Client: The target is the anti-sigma factor antagonist from Mycobacteriaceae.

Target sequence: MASAAVFYPHSQLNECFAEAFESASRLRVHVERSDAAMVLRVGGDIDLSNLASWRCLLGEVSGATVAPGTLIIDIDPAGFLGLCAFTALADTAEDCRRRGINLRLVDTQPALARVIALCQWDDELPIYPSVLAALHP

Starting minibinder: MIKVKKKDGLLVMQNDKGVQLVAIGRGEFNDKYSEPYEHESLEDYMASDKRLSKLSKEQQQKLVNYFKEVAKDL

A model of the two together, with the target as the first chain:
Amino acid sequence: MASAAVFYPHSQLNECFAEAFESASRLRVHVERSDAAMVLRVGGDIDLSNLASWRCLLGEVSGATVAPGTLIIDIDPAGFLGLCAFTALADTAEDCRRRGINLRLVDTQPALARVIALCQWDDELPIYPSVLAALHP
Amino acid sequence: MIKVKKKDGLLVMQNDKGVQLVAIGRGEFNDKYSEPYEHESLEDYMASDKRLSKLSKEQQQKLVNYFKEVAKDL
């Protein structure tokens, strides 16, 4: 966590995650930075077996997001998401909010919205149908 | 190794210890996710999670009942 502030330009950030991290975590990671937003796209599966990697990734990307600003997390490419993945997202959203960063999820699965509502995280984790929609709410 | 049911975008799993684990998404279950069974039940997992444990007991039970209903015929 202390080293979470070490981020590279857009292309170098993707390079860091493409080598050792993706192999160890079993996650596919793509990060893009624009003027007002950081966009994280994530593929693969997230469960207790790689939760530490998921939390690390969220910390690195949120730490690189300039406040005030927007962090968009696109989990539509992901396959399987355990409940632990969403508690980590809620934790990250809370941290982002304290820093002036709006966290926005992208996903098209109706079950995602249902579970977030049952957990009472609707306000913390707003869901959009696309990255474009999340950029221009 | 575990019983699995997929319904309405939910994947519900029950192992030979009676633990019910729940996931969301498009993926299919496979054994490379099996390390996560550090908890003996959904209730135990929820009690260990700082956000889920802050829900009222009524809301925690609603979440548990929702997943148990999906798993009812396993």
């Amino acid at each position: 966590m202390a080293s979470a502030a070490v981020f590279y330009p857009h292309s170098q950030l993707n390079e860091c995650f493409a080598e050792a991290f993706e192999s160890a975590s079993r996650l596919r990671v793509h990060v893009e930075r624009s003027d007002a937003a950081m966009v994280l796209r994530v593929g693969g599966d997230i469960d207790l077996s790689n939760l530490a990697s998921w939390r690390c990734l969220l910390g690195e990307v949120s730490g690189a997001t300039v406040a005030p600003g927007t962090l968009i997390i696109d989990i539509d490419p992901a396959g399987f998401l355990g409940l632990c993945a969403f508690t980590a997202l809620a934790d990250t959203a809370e941290d982002c909010r304290r820093r002036g960063i709006n966290l926005r999820l992208v996903d098209t699965q109706p079950a995602l919205a249902r579970v977030i509502a049952l957990c009472q995280w609707d306000d913390e984790l707003p869901i959009y149908p696309s990255v474009l929609a999340a950029l221009h709410p | 190794m575990i019983k699995v049911k997929k319904k309405d975008g939910l994947l519900v799993m029950q192992n030979d210890k009676g633990v019910q684990l729940v996931a969301i998404g498009r993926g299919e279950f496979n054994d490379k996710y099996s390390e996560p069974y550090e908890h003996e039940s959904l209730e135990d997992y929820m009690a260990s999670d700082k956000r889920l444990s802050k829900l009222s007991k009524e809301q925690q039970q609603k979440l548990v009942n929702y997943f148990k209903e999906v798993a009812k015929d396993l």

Consultant: Every structure and outcome here is a computed prediction, with no measurements behind it.

Client: I only have budget for mutants that improve binding. Does the binder with Y45L, L52P and L63I qualify?

Consultant: It doesn't; predicted binding goes down. In the starting binder, Tyr45 rests on the target's Leu83 and Cys84, Leu52 on its Thr87 and Trp121, and Leu63 on its Leu118 and Cys119. These substitutions may loosen that packing, but the mutant has no reliable pose to confirm it.

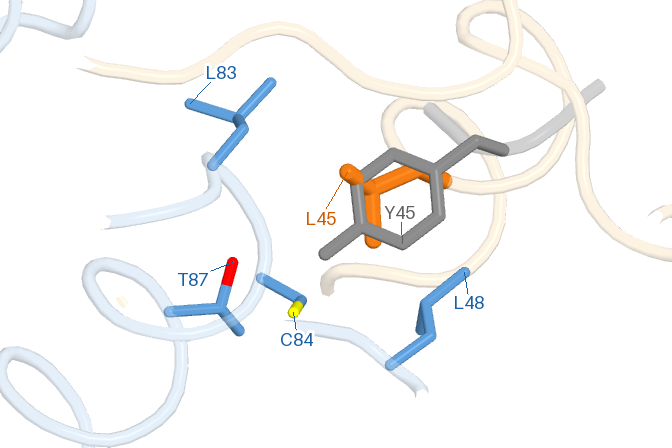
Y45L near target Leu83, Cys84 and Thr87, with the old side chain gray, the new one orange and target residues blue. Here and below, any dashes link polar atoms that lie close in one sampled model; the description keeps to bonds found in a majority of the models.

Client: I'm thinking about Y45R, R51Q and Y66H. Worth it?

Consultant: Probably not; binding is predicted to fall sharply. Binder Arg51 forms salt bridges with target Asp91, Glu94 and Glu124, which neutral glutamine cannot do. Two packing tyrosines also go, and without a trustworthy pose the blame cannot be divided.

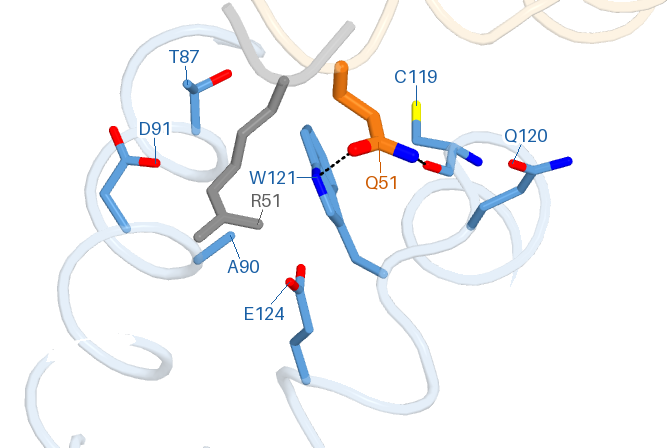
R51Q beside target Asp91, Trp121 and Glu124.

Client: How would I24F, S34A and R51K change engagement with the target?

Consultant: They greatly strengthen predicted engagement, and this mutant becomes the baseline. On the binder's third strand, Phe24 keeps isoleucine's backbone hydrogen bond to target Leu81 and its contacts with Phe86, Ala111, Leu112 and Val115, adding packing against Leu81 and Leu83. The ring plausibly fills this hydrophobic pocket better, though it is not tested alone. Binder Lys51 retains the bridges to target Glu94 and Glu124 but not Asp91, and binder Ala34 only grazes the target. Elsewhere, binder Asp8 gains a backbone bond to target Ala111.

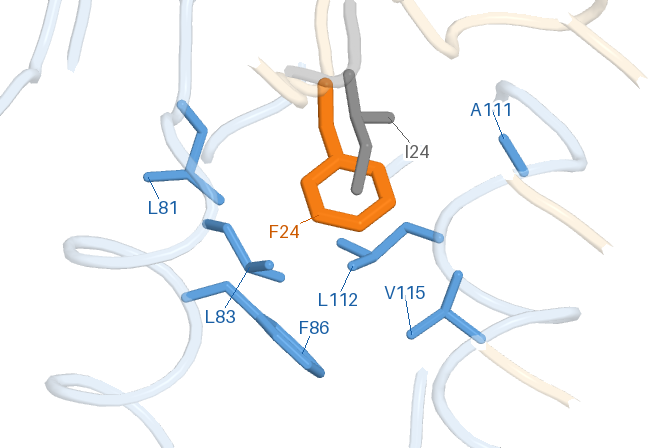
I24F among target Leu81, Leu83, Phe86, Ala111, Leu112 and Val115.

Client: Does G9E with Y37K and Y66R earn a place in my budget?

Consultant: No; predicted binding drops far below the new baseline. Tyr66, on the binder's second helix, lies against target Arg114, Val115 and Leu118. Arginine keeps only Leu118, perhaps because it lacks the ring's broad packing surface. In the binder's loops, Glu9 meets target Gln109 and Lys37 finds no stable partner.

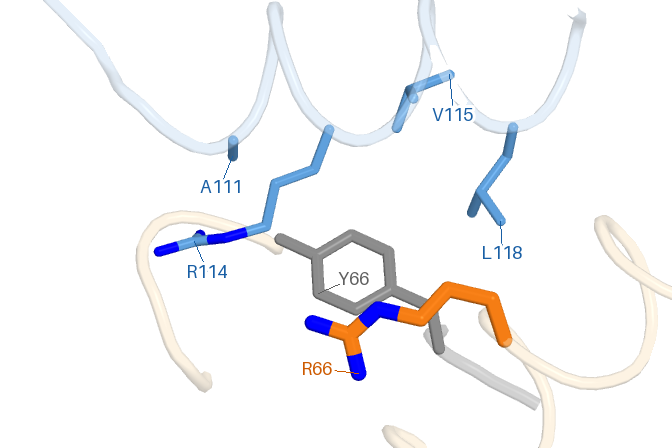
Y66R near target Arg114, Val115 and Leu118.

Client: Are D8V, F24Y and Y33K worth trying?

Consultant: Probably not; a large loss is predicted. Binder Tyr24 keeps the backbone bond but loses target Leu83 and Val115, suggesting that a hydroxyl suits this greasy pocket poorly. The loop substitutions may matter too: Val8 gives up the target's Pro110 and Ala111, and Lys33 loses its Asp45 despite the complementary charge.

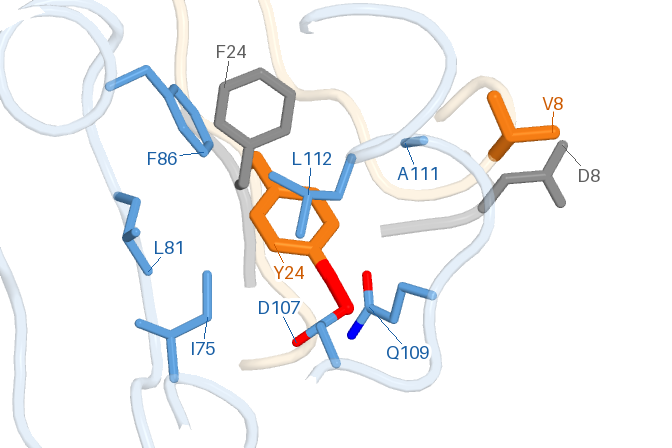
F24Y and D8V with target Leu81, Phe86, Ala111 and Leu112.

Client: What would D8Y, F29I and Y37M do to engagement?

Consultant: They weaken it in the model. Binder Tyr8 preserves the backbone bond to target Ala111 but loses the packing against Pro110. Binder positions 29 and 37 make glancing contacts at most, so the contacts explain little else.

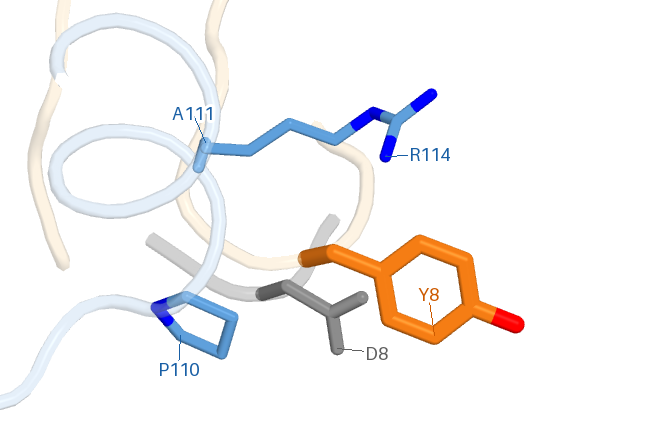
D8Y beside target Pro110, Ala111 and Arg114.

Client: Do V19Q, L21Q and E35N qualify as an improvement?

Consultant: They do; predicted binding goes up, and all three join the baseline. The contacts give no clear reason. On the binder's third strand, position 19 stays off the target and 21 still just brushes target Phe80, while loop residue Asn35 loses glutamate's contact with target Ser49. Binder Met13 regains packing against Phe80, so the benefit may be indirect.

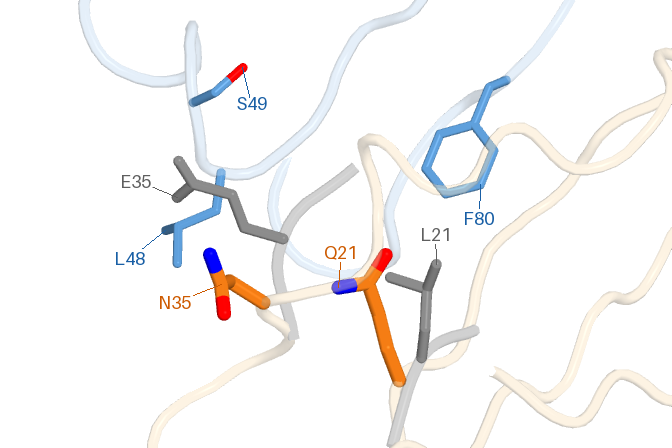
E35N and L21Q with target Leu48, Ser49 and Phe80.

Client: I'm considering F24I, D49S and K62I. Worth it?

Consultant: Probably not; binding is expected to fall steeply. With isoleucine back at position 24, the binder loses packing against target Leu81 and Phe86, which supports the case for a ring. But binder Ser49 also lacks aspartate's hydrogen bond to target Thr87, so the cost may be shared. Binder position 62 remains peripheral.

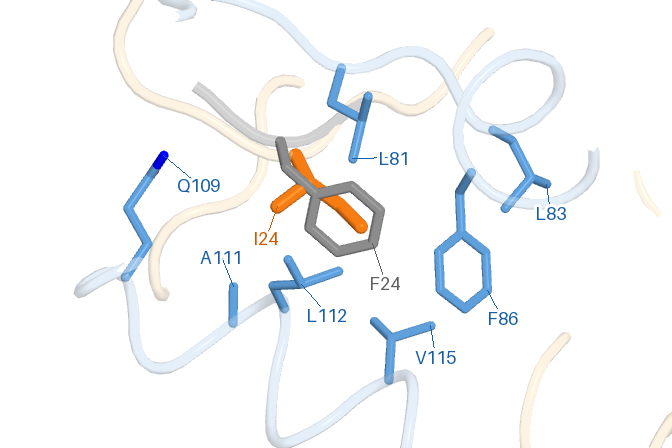
F24I among target Leu81, Phe86, Leu112 and Val115.

Client: How would Q20Y, G25Q and N30K affect engagement?

Consultant: They leave predicted engagement about the same, so the baseline stays. Binder Gln25 keeps glycine's backbone hydrogen bond to target Gln109 and adds packing against Phe80, with no evident net benefit. Binder positions 20 and 30 make no lasting contact before or after.

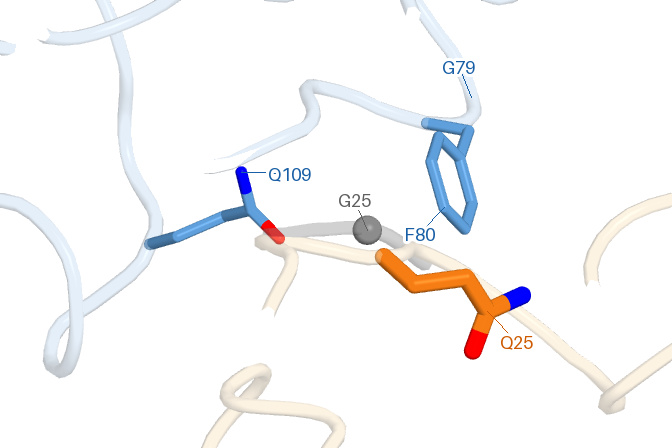
G25Q near target Gly79, Phe80 and Gln109.

Client: Would L10E, K50L and L55Q make the cut?

Consultant: They wouldn't; computed binding goes down a long way. The binder's loop residue Leu55 sits against target Cys119 and Trp121, a nonpolar patch that probably suits glutamine less well. Binder Leu10 and Lys50 only skim the target. The mutant's placement is too uncertain to read new contacts.

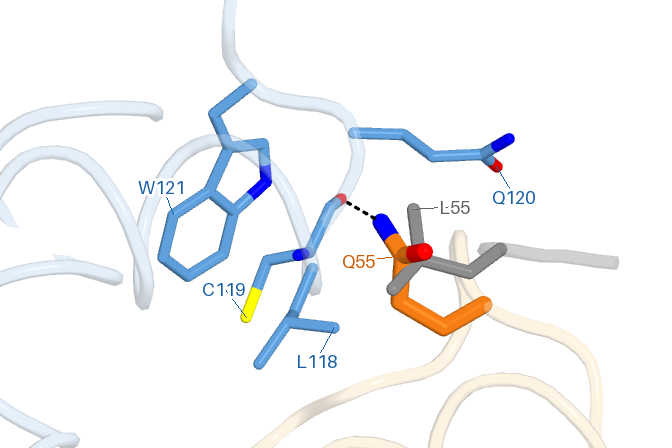
L55Q beside target Cys119, Gln120 and Trp121.

Client: Is G9I with V22M and G27L worthwhile?

Consultant: Probably not; much weaker binding is predicted, with no dependable pose. Binder Val22 pairs its backbone with target Leu83 and packs against it. Both loop glycines lie close to the target, so bulky replacements might crowd it or restrict the binder's turns.

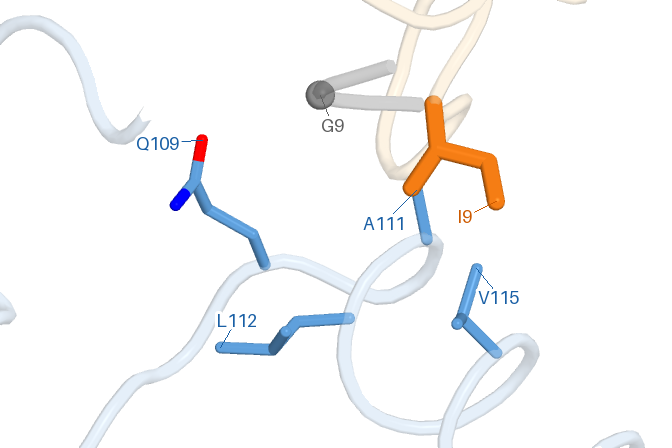
G9I overlaid on the baseline pose, near target Gln109, Ala111 and Leu112.

Client: How would engagement respond to M13F, R26Y and K62F?

Consultant: It is predicted to weaken greatly. The binder's loop residue Arg26 forms salt bridges with target Asp76 and Asp107 and a hydrogen bond with Thr108. Tyrosine has no charge to offer that acidic patch, and enlarging binder Met13 could disturb packing against target Phe80. Both are inferences, since no convincing pose emerges.

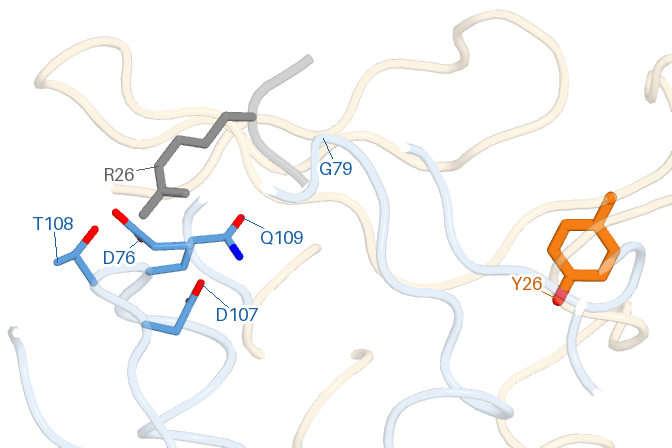
R26Y overlaid on the baseline pose, near target Asp76, Asp107 and Thr108.

Client: Should I budget for Q21M, F24L and L63F?

Consultant: No; modelled binding falls heavily. Binder Leu24 stays in the pocket but no longer reaches target Val115. On the binder's second helix, Phe63 also loses Val115 while picking up target Leu83, and the backbone bond from binder Val22 to Leu83 disappears. Shape seems to matter here as well as hydrophobicity.

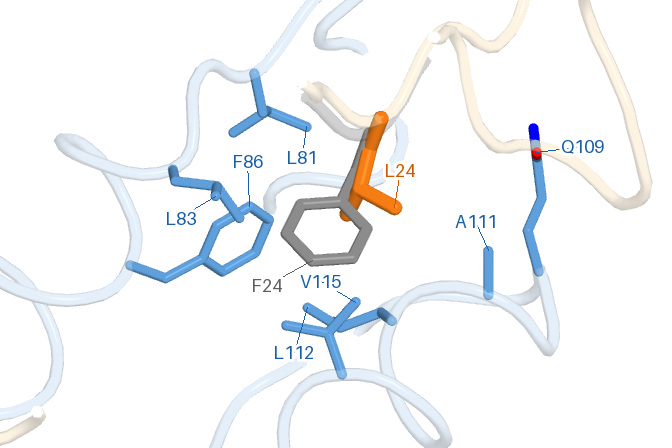
F24L among target Leu81, Leu83, Phe86 and Val115.

Client: What about F24I, G25P and H39F? Worth making?

Consultant: Probably not; a steep decline is predicted, and the binder shifts position. Its Ile24 touches only target Leu83, losing the pocket contacts and the backbone bond to Leu81. Proline lacks an amide hydrogen and restricts the backbone, so it may distort this strand. Binder position 39 stays out of contact.

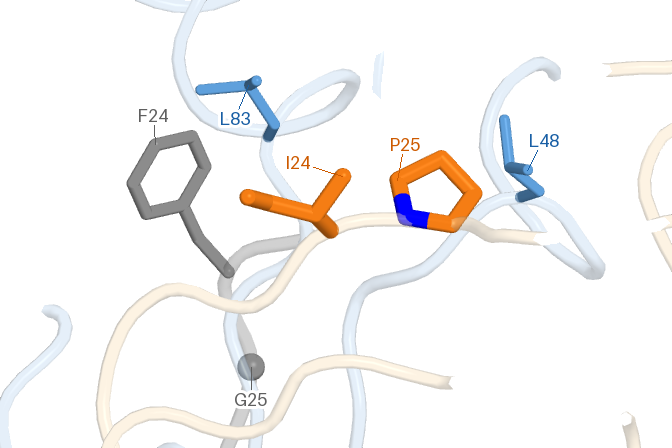
F24I and G25P near target Leu48 and Leu83, with the old binder overlaid on the new pose.

Client: How would Y33D, K51R and Y66E alter engagement?

Consultant: They weaken it severely in the prediction, despite new salt bridges from binder Asp33, Arg51 and Glu66 to target Arg26, Asp91 and Arg114, respectively. Removing binder Tyr33 costs a hydrogen bond to target Asp45 and packing against Phe80, and removing binder Tyr66 costs contact with target Val115. Exposed charge pairs apparently cannot replace that aromatic packing.

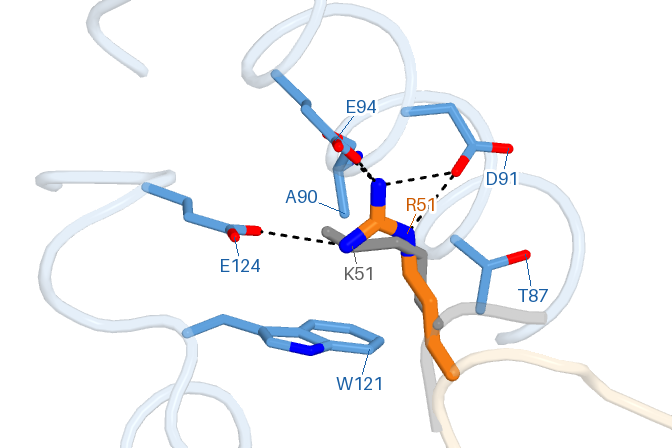
K51R beside target Asp91, Glu94, Trp121 and Glu124.

Client: Does the mutant with V22I, Y33V and L55Y qualify?

Consultant: It doesn't; expected binding is far lower. Binder Ile22 keeps valine's contacts, but Val33 reaches neither Asp45 nor Phe80 on the target. Binder Tyr55 gains a hydrogen bond to target Trp121 while losing Cys119. Either loop substitution could account for the decline.

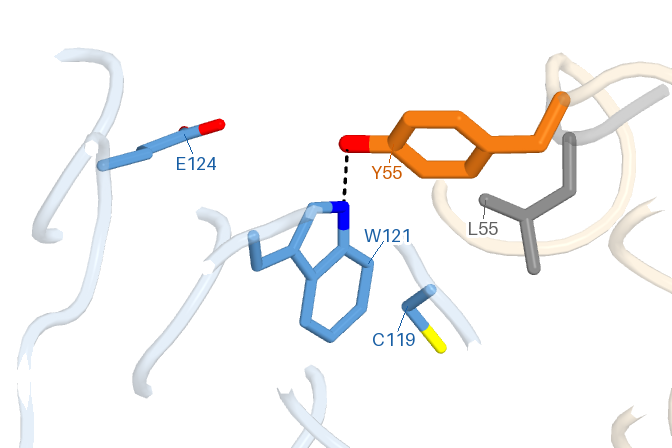
L55Y near target Cys119, Trp121 and Glu124.

Client: Would F24D, K62L and F67M be worth it?

Consultant: Probably not; a major loss is predicted, with a shifted pose. Binder Asp24 leaves the pocket for target Leu48, plausibly because burying a charge among hydrophobic residues is costly. Binder Met67 packs more extensively than phenylalanine, including against target Phe80 and Leu83, without rescuing the mutant. Binder Leu62 remains marginal.

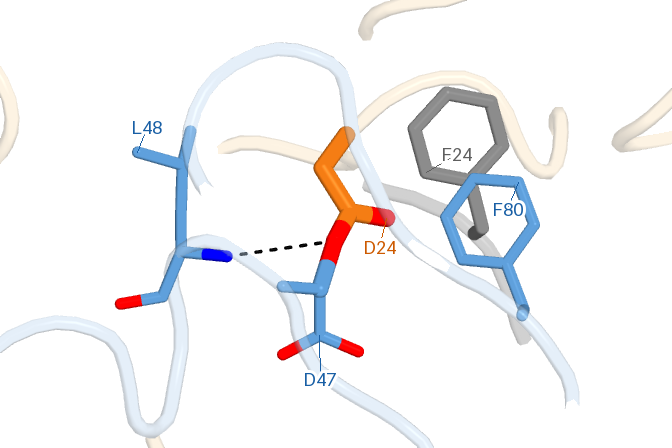
F24D near target Asp47, Leu48 and Phe80, with the old binder overlaid on the new pose.

Client: How would Q21L, F24I and G25P change engagement?

Consultant: They greatly weaken predicted engagement and leave the pose unresolved. The baseline's Phe24 pocket packing and its Gly25 bond to target Gln109 are again at stake. F24I and G25P fare badly with either companion substitution, which points to that pair without separating them.

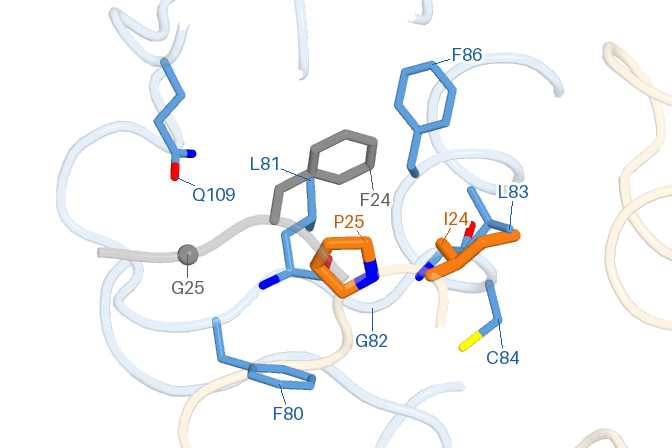
F24I and G25P overlaid on the baseline pose, near target Leu81, Phe86 and Gln109.

Client: Which design comes out best overall?

Consultant: The one carrying I24F, S34A and R51K plus V19Q, L21Q and E35N, which is predicted to bind far better than the start.

Its sequence: MIKVKKKDGLLVMQNDKGQQQVAFGRGEFNDKYANPYEHESLEDYMASDKKLSKLSKEQQQKLVNYFKEVAKDL

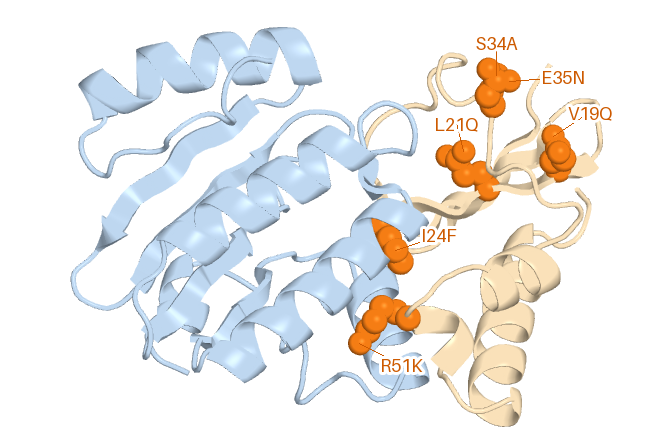
The final complex, with the target pale blue, the binder pale orange and side chains that differ from the start as orange spheres.

Client: What does this target want from a binder?

Consultant: The predictions favor a strand whose positions 22 and 24 pair with the backbone of target Leu83 and Leu81, with phenylalanine at 24 filling the pocket by target Phe86, Leu112 and Val115. Around it, they favor nonpolar packing: binder Leu11, Met13 and Ala23 on target Phe80, binder Tyr45 and Leu52 on target Leu83, and binder Leu55, Leu63 and Tyr66 across target Val115, Leu118, Cys119 and Trp121.

At the rim, they favor positive side chains facing acidic patches, with binder Arg26 at target Asp76 and Asp107, and binder Lys51 at target Glu94 and Glu124. Binder Tyr33 and Asp49 supply hydrogen bonds to target Asp45 and Thr87.

They disfavor smaller or more polar residues at binder position 24, proline at 25, and replacing Tyr33 or Tyr66, even to gain salt bridges. Because the substitutions come in groups, each single-position preference remains an inference.